Interviewer: The target is a (2Fe-2S)-binding protein from Rhodococcus, with this sequence: MTKVTYHLPDGTSARIDVEPGETLMNAALRNNLPGIVAECGGSCACATCHVHLPKKYSYCFTPPTDEETDLIAYLDAADDESRLSCQLVVDDSDNEIHIRVADSR

The starting minibinder is: QNSSSSSSSPKERRAAARIYSFYLRQIRKLIEEAKRRGEIDKARRRIRLELKTFNKIMRKIRLLGYIVELEEAIEELLN

The predicted pose of the binder on its target:
């Protein structure tokens, strides 16, 4: 069971237990994270939710495909830590991960 | 030499093809899960949100044919 803390642009955070094989996007949506719908309502990029993944956690996930990289290049808030949360699949380890939901503003 | 109306570059055409493949793959997963849960109407609403960003990108690249192609693929997956 991986524990994931989502840091929202308004400074609040939420911690979710994410099941193996689940994406970070689906875990957030299933738990109705407060503020995600409001933050993503006008800027949600394909409901995959653009996030920033600190480099120290990059080893927990597969690297981005060329497809993900090309899509991210069209997102205004992208930087070198940008990922799409629909592509971040947790494994069966007992990790604790912190991510930041992108600020579309 | 029949590229008279096209303004997209070879690089942009490659990116559009990759972005199309990404969206089709994500939407297929969403539809498959919705069929298992009996939540097709909910899935249609989520797909509309996905399409907003996709269509914006294809308009920016000026490859509008992908918009039609993705819509056709979605209807095939839903049937």
């Amino acid at each position: 069971m991986t524990k994931v803390t989502y840091h929202l642009p308004d400074g609040t955070s939420a911690r979710i237990d994410v099941e193996p094989g689940e994406t970070l996007m689906n875990a957030a949506l299933r738990n109705n994270l407060p503020g995600i719908v409001a933050e993503c309502g006008g800027s949600c990029a394909c409901a995959t939710c653009h996030v920033h993944l600190p480099k120290k956690y990059s080893y927990c996930f597969t690297p981005p495909t060329d497809e993900e990289t090309d899509l991210i290049a069209y997102l205004d808030a992208a930087d070198d830590e940008s990922r799409l949360s629909c592509q971040l699949v947790v494994d069966d380890s007992d990790n604790e991960i912190h991510i930041r939901v992108a600020d579309s503003r | 030499q029949n590229s008279s109306s096209s303004s997209s570059s070879p690089k942009e055409r490659r990116a559009a093809a990759r972005i199309y493949s990404f969206y089709l793959r994500q939407i297929r997963k969403l539809i498959e899960e919705a069929k298992r849960r009996g939540e097709i109407d909910k899935a249609r609403r989520r797909i509309r949100l996905e399409l907003k960003t996709f269509n914006k990108i294809m308009r920016k690249i000026r490859l509008l044919g992908y918009i039609v192609e993705l819509e056709e693929a979605i209807e095939e997956l839903l049937n």

Designer: All structures and effects discussed here are computed predictions, not measurements, and real binding may differ.

Interviewer: What does Ile57Val do in the binder's second helix?

Designer: It is predicted to strengthen binding, so this mutant becomes the parent sequence. Valine, one carbon smaller, rests against target Tyr74 as isoleucine does. The binder shifts, however: its Phe22 gains contact with target Cys44 and Ala45, and its Tyr23 hydrogen-bonds to the backbone of that alanine. The benefit may come from this repositioning.

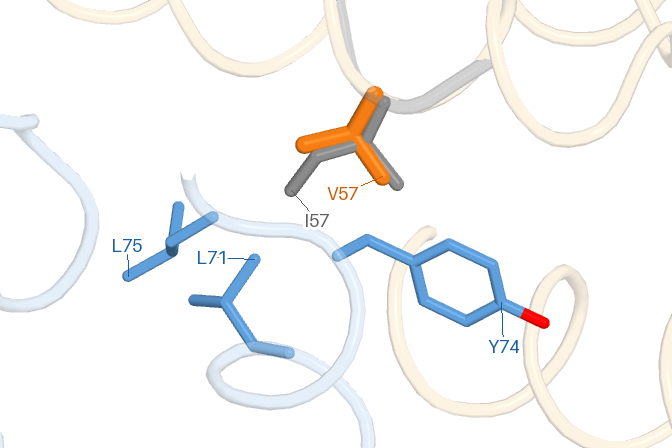
Ile57Val near target Leu71, Tyr74 and Leu75, with the old binder laid onto the new pose, the old side chain gray, the new one orange and target residues blue. Only one of the repeated predictions is pictured each time, with dashes for its possible hydrogen bonds; the text follows the consensus of the predictions, so the two can differ.

Interviewer: And Ile61Phe, one turn along that helix?

Designer: Binding is predicted to weaken sharply. Ile61 also leans on target Tyr74, and with phenylalanine the binder has no reliable placement. Two aromatic rings can pack well together, but this spot may lack room for a second ring.

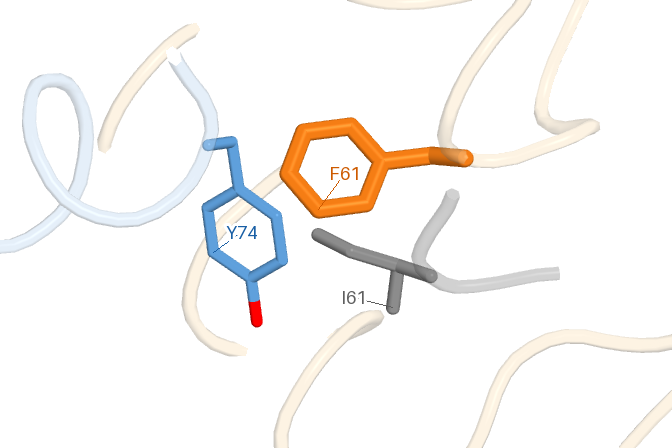
Ile61Phe beside target Tyr74.

Interviewer: What about Arg18Val in the first helix?

Designer: That swap is predicted to weaken binding. The parent's arginine touches target Asp66 and forms a salt bridge with Asp70, while the mutant's position on the target is uncertain. Valine offers neither charge nor side-chain hydrogen bonds, which probably suits this acidic patch poorly.

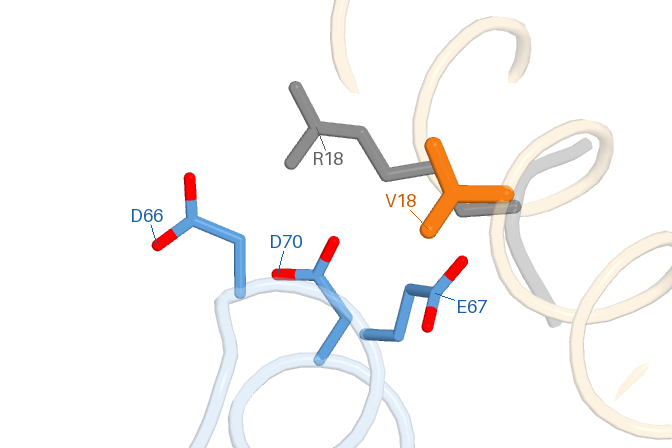
Arg18Val with target Asp66, Glu67 and Asp70.

Interviewer: How does Arg18Glu/Glu50Gln fare, with one swap in each helix?

Designer: The pair is predicted to weaken binding and is not kept. Glu18 replaces the salt bridge with a negative charge close to target Asp66, Glu67 and Asp70. Gln50 keeps a hydrogen bond to target Ser43 but loses those that glutamate makes to the backbone of Ser43 and Cys46. Some packing against target Cys44 and Ala45 also disappears. Repulsion and lost hydrogen bonds are both plausible causes, and this mutant cannot separate them.

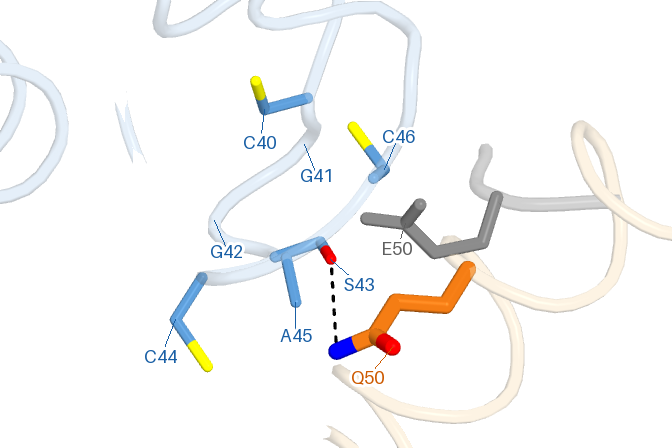
Glu50Gln alongside the target stretch from Cys40 to Cys46.

Interviewer: What happens with Ile19Tyr in the first helix?

Designer: It is predicted to weaken binding greatly. Ile19 nestles against target Asp70, Leu71 and Tyr74, and no dependable arrangement emerges with tyrosine there. Its long, rigid side chain is probably too bulky for that space.

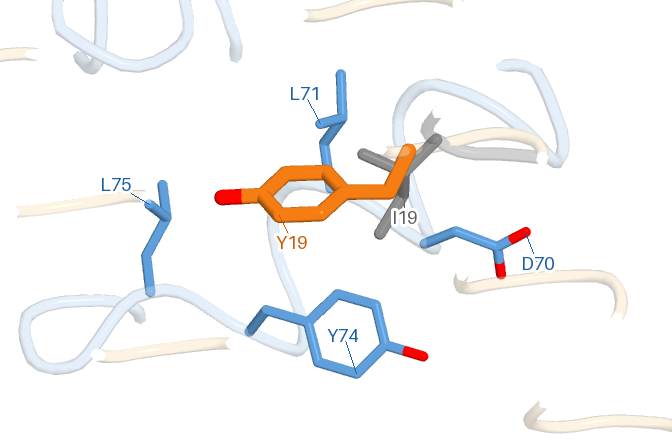
Ile19Tyr among target Asp70, Leu71, Tyr74 and Leu75.

Interviewer: And Leu49His in the second helix?

Designer: Predicted binding is essentially unchanged, and the parent sequence stays. Leucine lies against Gly41 in a target loop, whereas histidine only grazes target Ala38 and Glu39. Neither contact appears to contribute much.

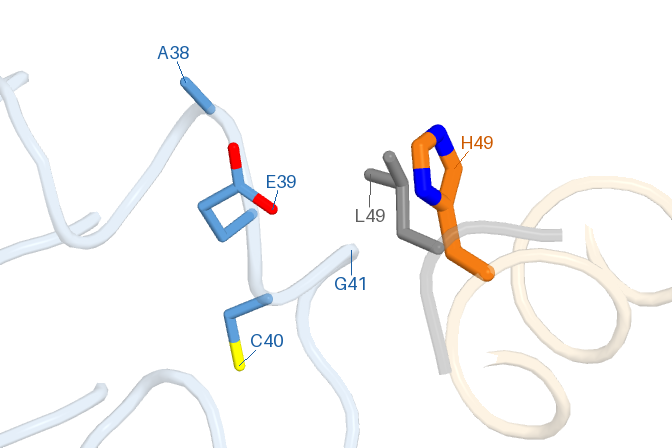
Leu49His near target Ala38, Glu39, Cys40 and Gly41.

Interviewer: What does Ile61Trp do?

Designer: This mutant is predicted to bind far more weakly. Isoleucine's contact with target Tyr74 gives way to a complex with no trustworthy geometry. As with phenylalanine, a large ring seems a poor substitute for a compact aliphatic side chain.

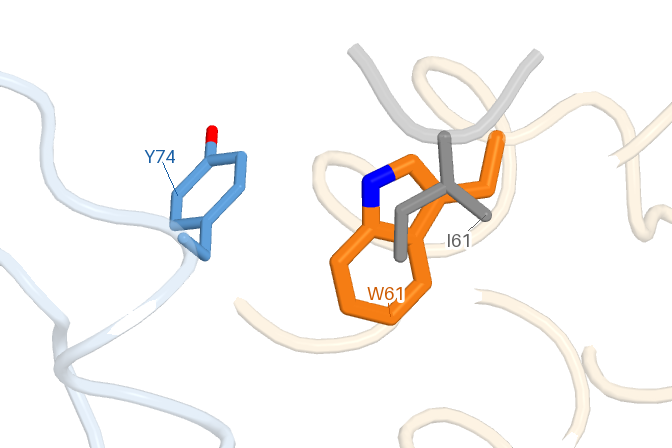
Ile61Trp next to target Tyr74.

Interviewer: How about Ile19Ser?

Designer: Serine is predicted to weaken binding severely, and it leaves the binder's placement unresolved. Being small and polar, it probably cannot replace isoleucine's packing against target Asp70, Leu71 and Tyr74. Together with the tyrosine mutant, this suggests that both size and hydrophobicity matter here.

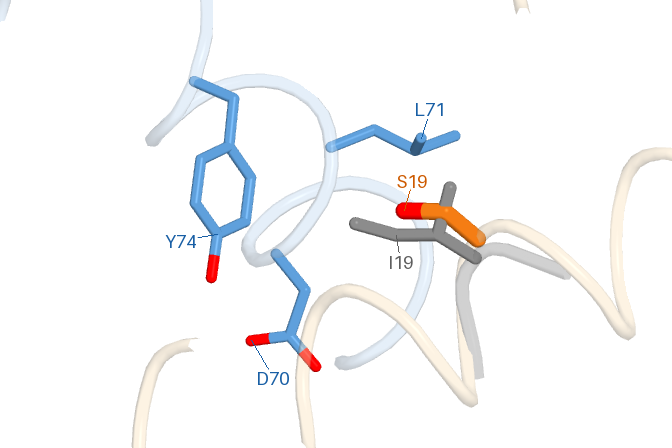
Ile19Ser with target Asp70, Leu71 and Tyr74.

Interviewer: What comes of Gln26Glu/Val57Ile?

Designer: Together they are predicted to strengthen binding, and both enter the parent sequence. In the first helix, Gln26 lies against target Ser43 and Cys44, while Glu26 instead hydrogen-bonds to target Gln87, whose amide is a natural donor for a carboxylate. Position 57 returns to isoleucine, still against target Tyr74, and binder Phe22 loses contact with target Ala45. The hydrogen bond may help, but Glu26 is never tested alone, so the gain belongs to the pair.

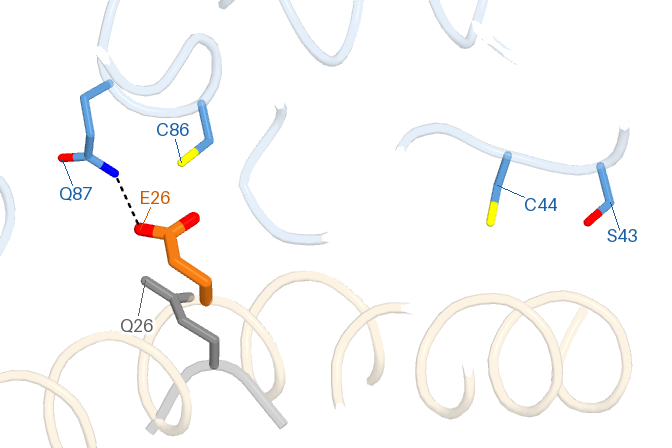
Gln26Glu with target Ser43, Cys44, Cys86 and Gln87.

Interviewer: And Leu30Phe, further along the first helix?

Designer: It leaves predicted binding about level and is not carried forward. Leucine has no consistent contact with the target, while phenylalanine reaches the target's loop at Gly42 and Ser43. Those small residues offer a ring little hydrophobic surface, which may be why the added contact brings no clear gain.

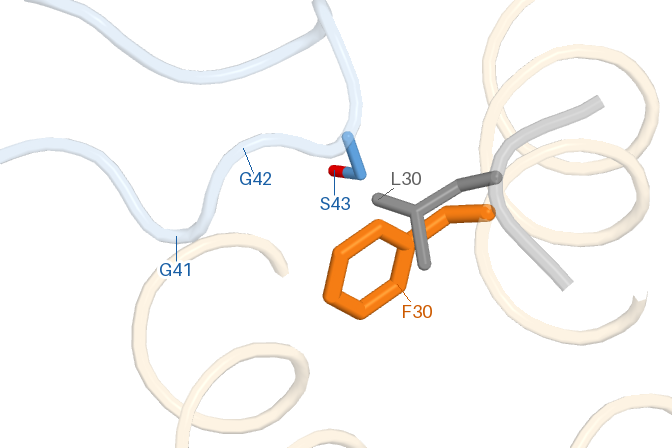
Leu30Phe by target Gly41, Gly42 and Ser43.

Interviewer: What is the effect of Arg46Trp in the second helix?

Designer: Binding is predicted to weaken. The binder's arginine lies along target Met25 and Leu29, whereas tryptophan meets target Gly41 instead. Binder Phe22 regains target Ala45, but binder Glu26 loses its hydrogen bond to target Gln87. Arginine's long, flexible chain may reach a surface that the rigid ring cannot, though the lost bond could matter too.

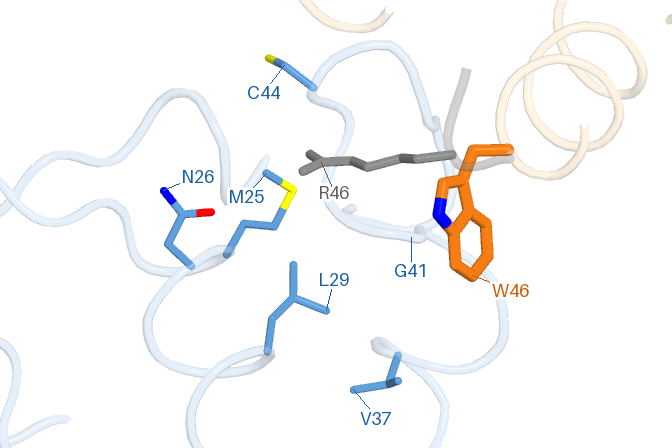
Arg46Trp with target residues including Met25, Leu29 and Gly41.

Interviewer: How does Ile61Pro turn out?

Designer: It is predicted to weaken binding by a wide margin. Where isoleucine sits against target Tyr74, the proline mutant gives no credible docked arrangement. Proline lacks the backbone hydrogen needed for helical hydrogen bonding, so it may distort the second helix as well as remove that packing.

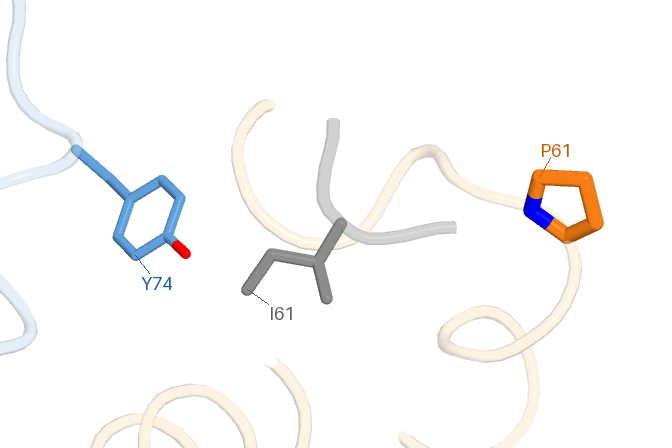
Ile61Pro beside target Tyr74, with the mutant laid onto the earlier design's pose.

Interviewer: What about Phe22Asn in the first helix?

Designer: Much weaker binding is predicted. The parent's ring spans target Glu67, Leu71, Leu84, Cys86 and Gln87, and with asparagine it is unclear how the binder would sit. A short polar amide presumably cannot cover this broad, partly hydrophobic surface.

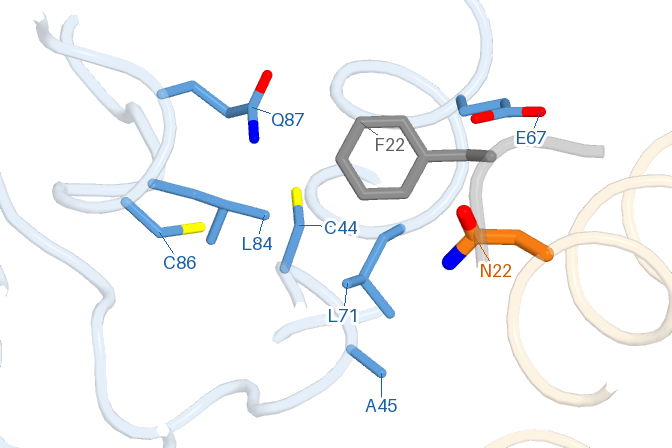
Phe22Asn amid target residues including Glu67, Leu71, Leu84, Cys86 and Gln87.

Interviewer: And Ile19Thr?

Designer: Threonine is predicted to weaken binding, though less drastically than serine or tyrosine. It keeps isoleucine's contact with target Leu71 but loses Asp70 and Tyr74. It branches near the backbone as isoleucine does, which may preserve part of the fit despite its shorter, more polar side chain.

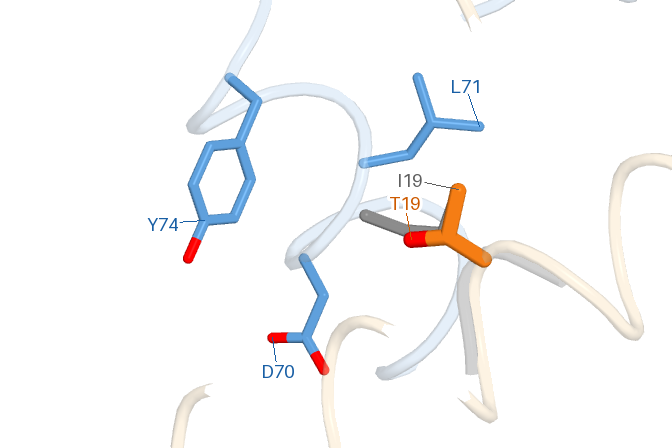
Ile19Thr near target Asp70, Leu71 and Tyr74.

Interviewer: What does Ser21Arg do in the same helix?

Designer: Predicted binding holds about steady, so the parent sequence keeps serine. Serine only brushes target Glu67, while arginine forms a salt bridge with it. The contacts alone do not explain why that brings no benefit.

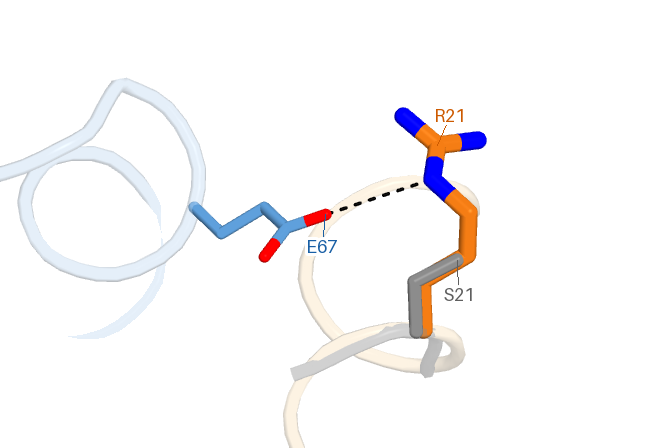
Ser21Arg beside target Glu67.

Interviewer: How about Arg18Asn?

Designer: This swap is predicted to strengthen binding, and it joins the parent sequence. Arginine touches target Asp66 and Glu67 and makes a salt bridge with Asp70. Asparagine sits against Glu67 and Asp70 and hydrogen-bonds to the latter. A short, neutral hydrogen-bond donor may fit this acidic helix more neatly than a long, flexible one. That reading also suits valine and glutamate, whose side chains cannot normally donate such a bond.

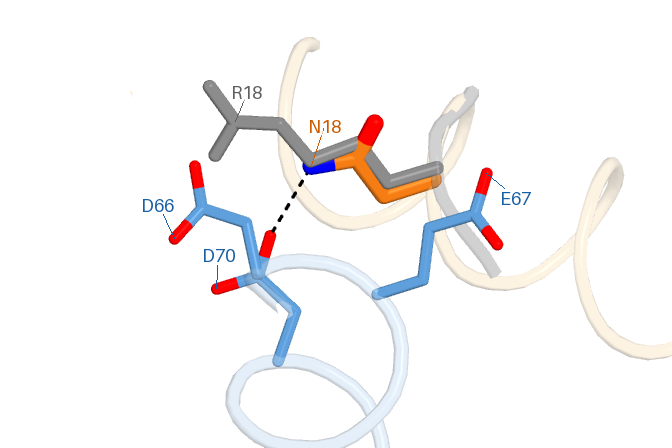
Arg18Asn with target Asp66, Glu67 and Asp70.

Interviewer: Which design comes out best overall?

Designer: The one carrying Arg18Asn/Gln26Glu relative to the start, with position 57 back at isoleucine. It is predicted to bind far more strongly than the starting design, and its interface is modelled with confidence.

Its sequence is: QNSSSSSSSPKERRAAANIYSFYLREIRKLIEEAKRRGEIDKARRRIRLELKTFNKIMRKIRLLGYIVELEEAIEELLN

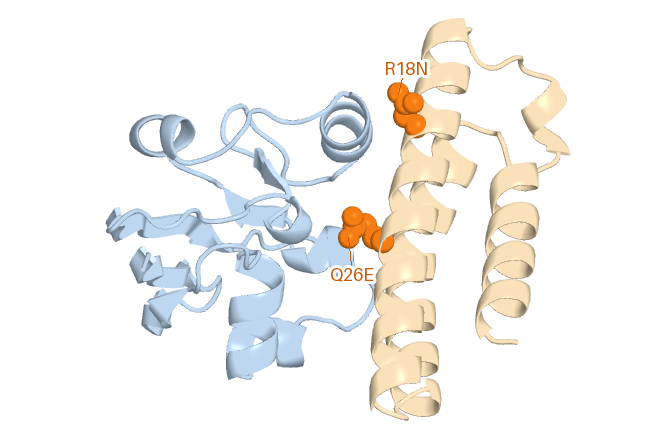
The whole final complex, with the target pale blue, the binder pale orange and the side chains that differ from the start as orange spheres.

Interviewer: What does this target want from a binder?

Designer: The predictions favor a closely fitted hydrophobic center. Binder Phe22 supplies a ring against target Leu71, Leu84 and their neighbors, while binder Ile19 supplies a medium-sized, branched side chain against target Leu71 and Tyr74. Binder positions 57 and 61 add aliphatic packing on that same tyrosine. Isoleucine is preferred at 61, whereas valine and isoleucine each appear in an improved design at 57.

Around that center, they favor polar partners: binder Asn18 donating a hydrogen bond to target Asp70, binder Glu26 accepting one from target Gln87, and binder Glu50 accepting one from the backbone of target Cys46. The evidence for both glutamates comes from paired swaps. Binder Arg25 and Lys56 form salt bridges with target Glu67 and Asp76, respectively, although no mutant tests them.

On the binder, the predictions disfavor aromatic rings or proline at 61, bulky or small polar residues at 19, a small amide at 22, tryptophan at 46, and valine or, probably, a negative charge at 18. Extra contacts from positions 21 and 30 bring no clear predicted gain, so preserving the fit at the center appears to matter more than adding contacts around it.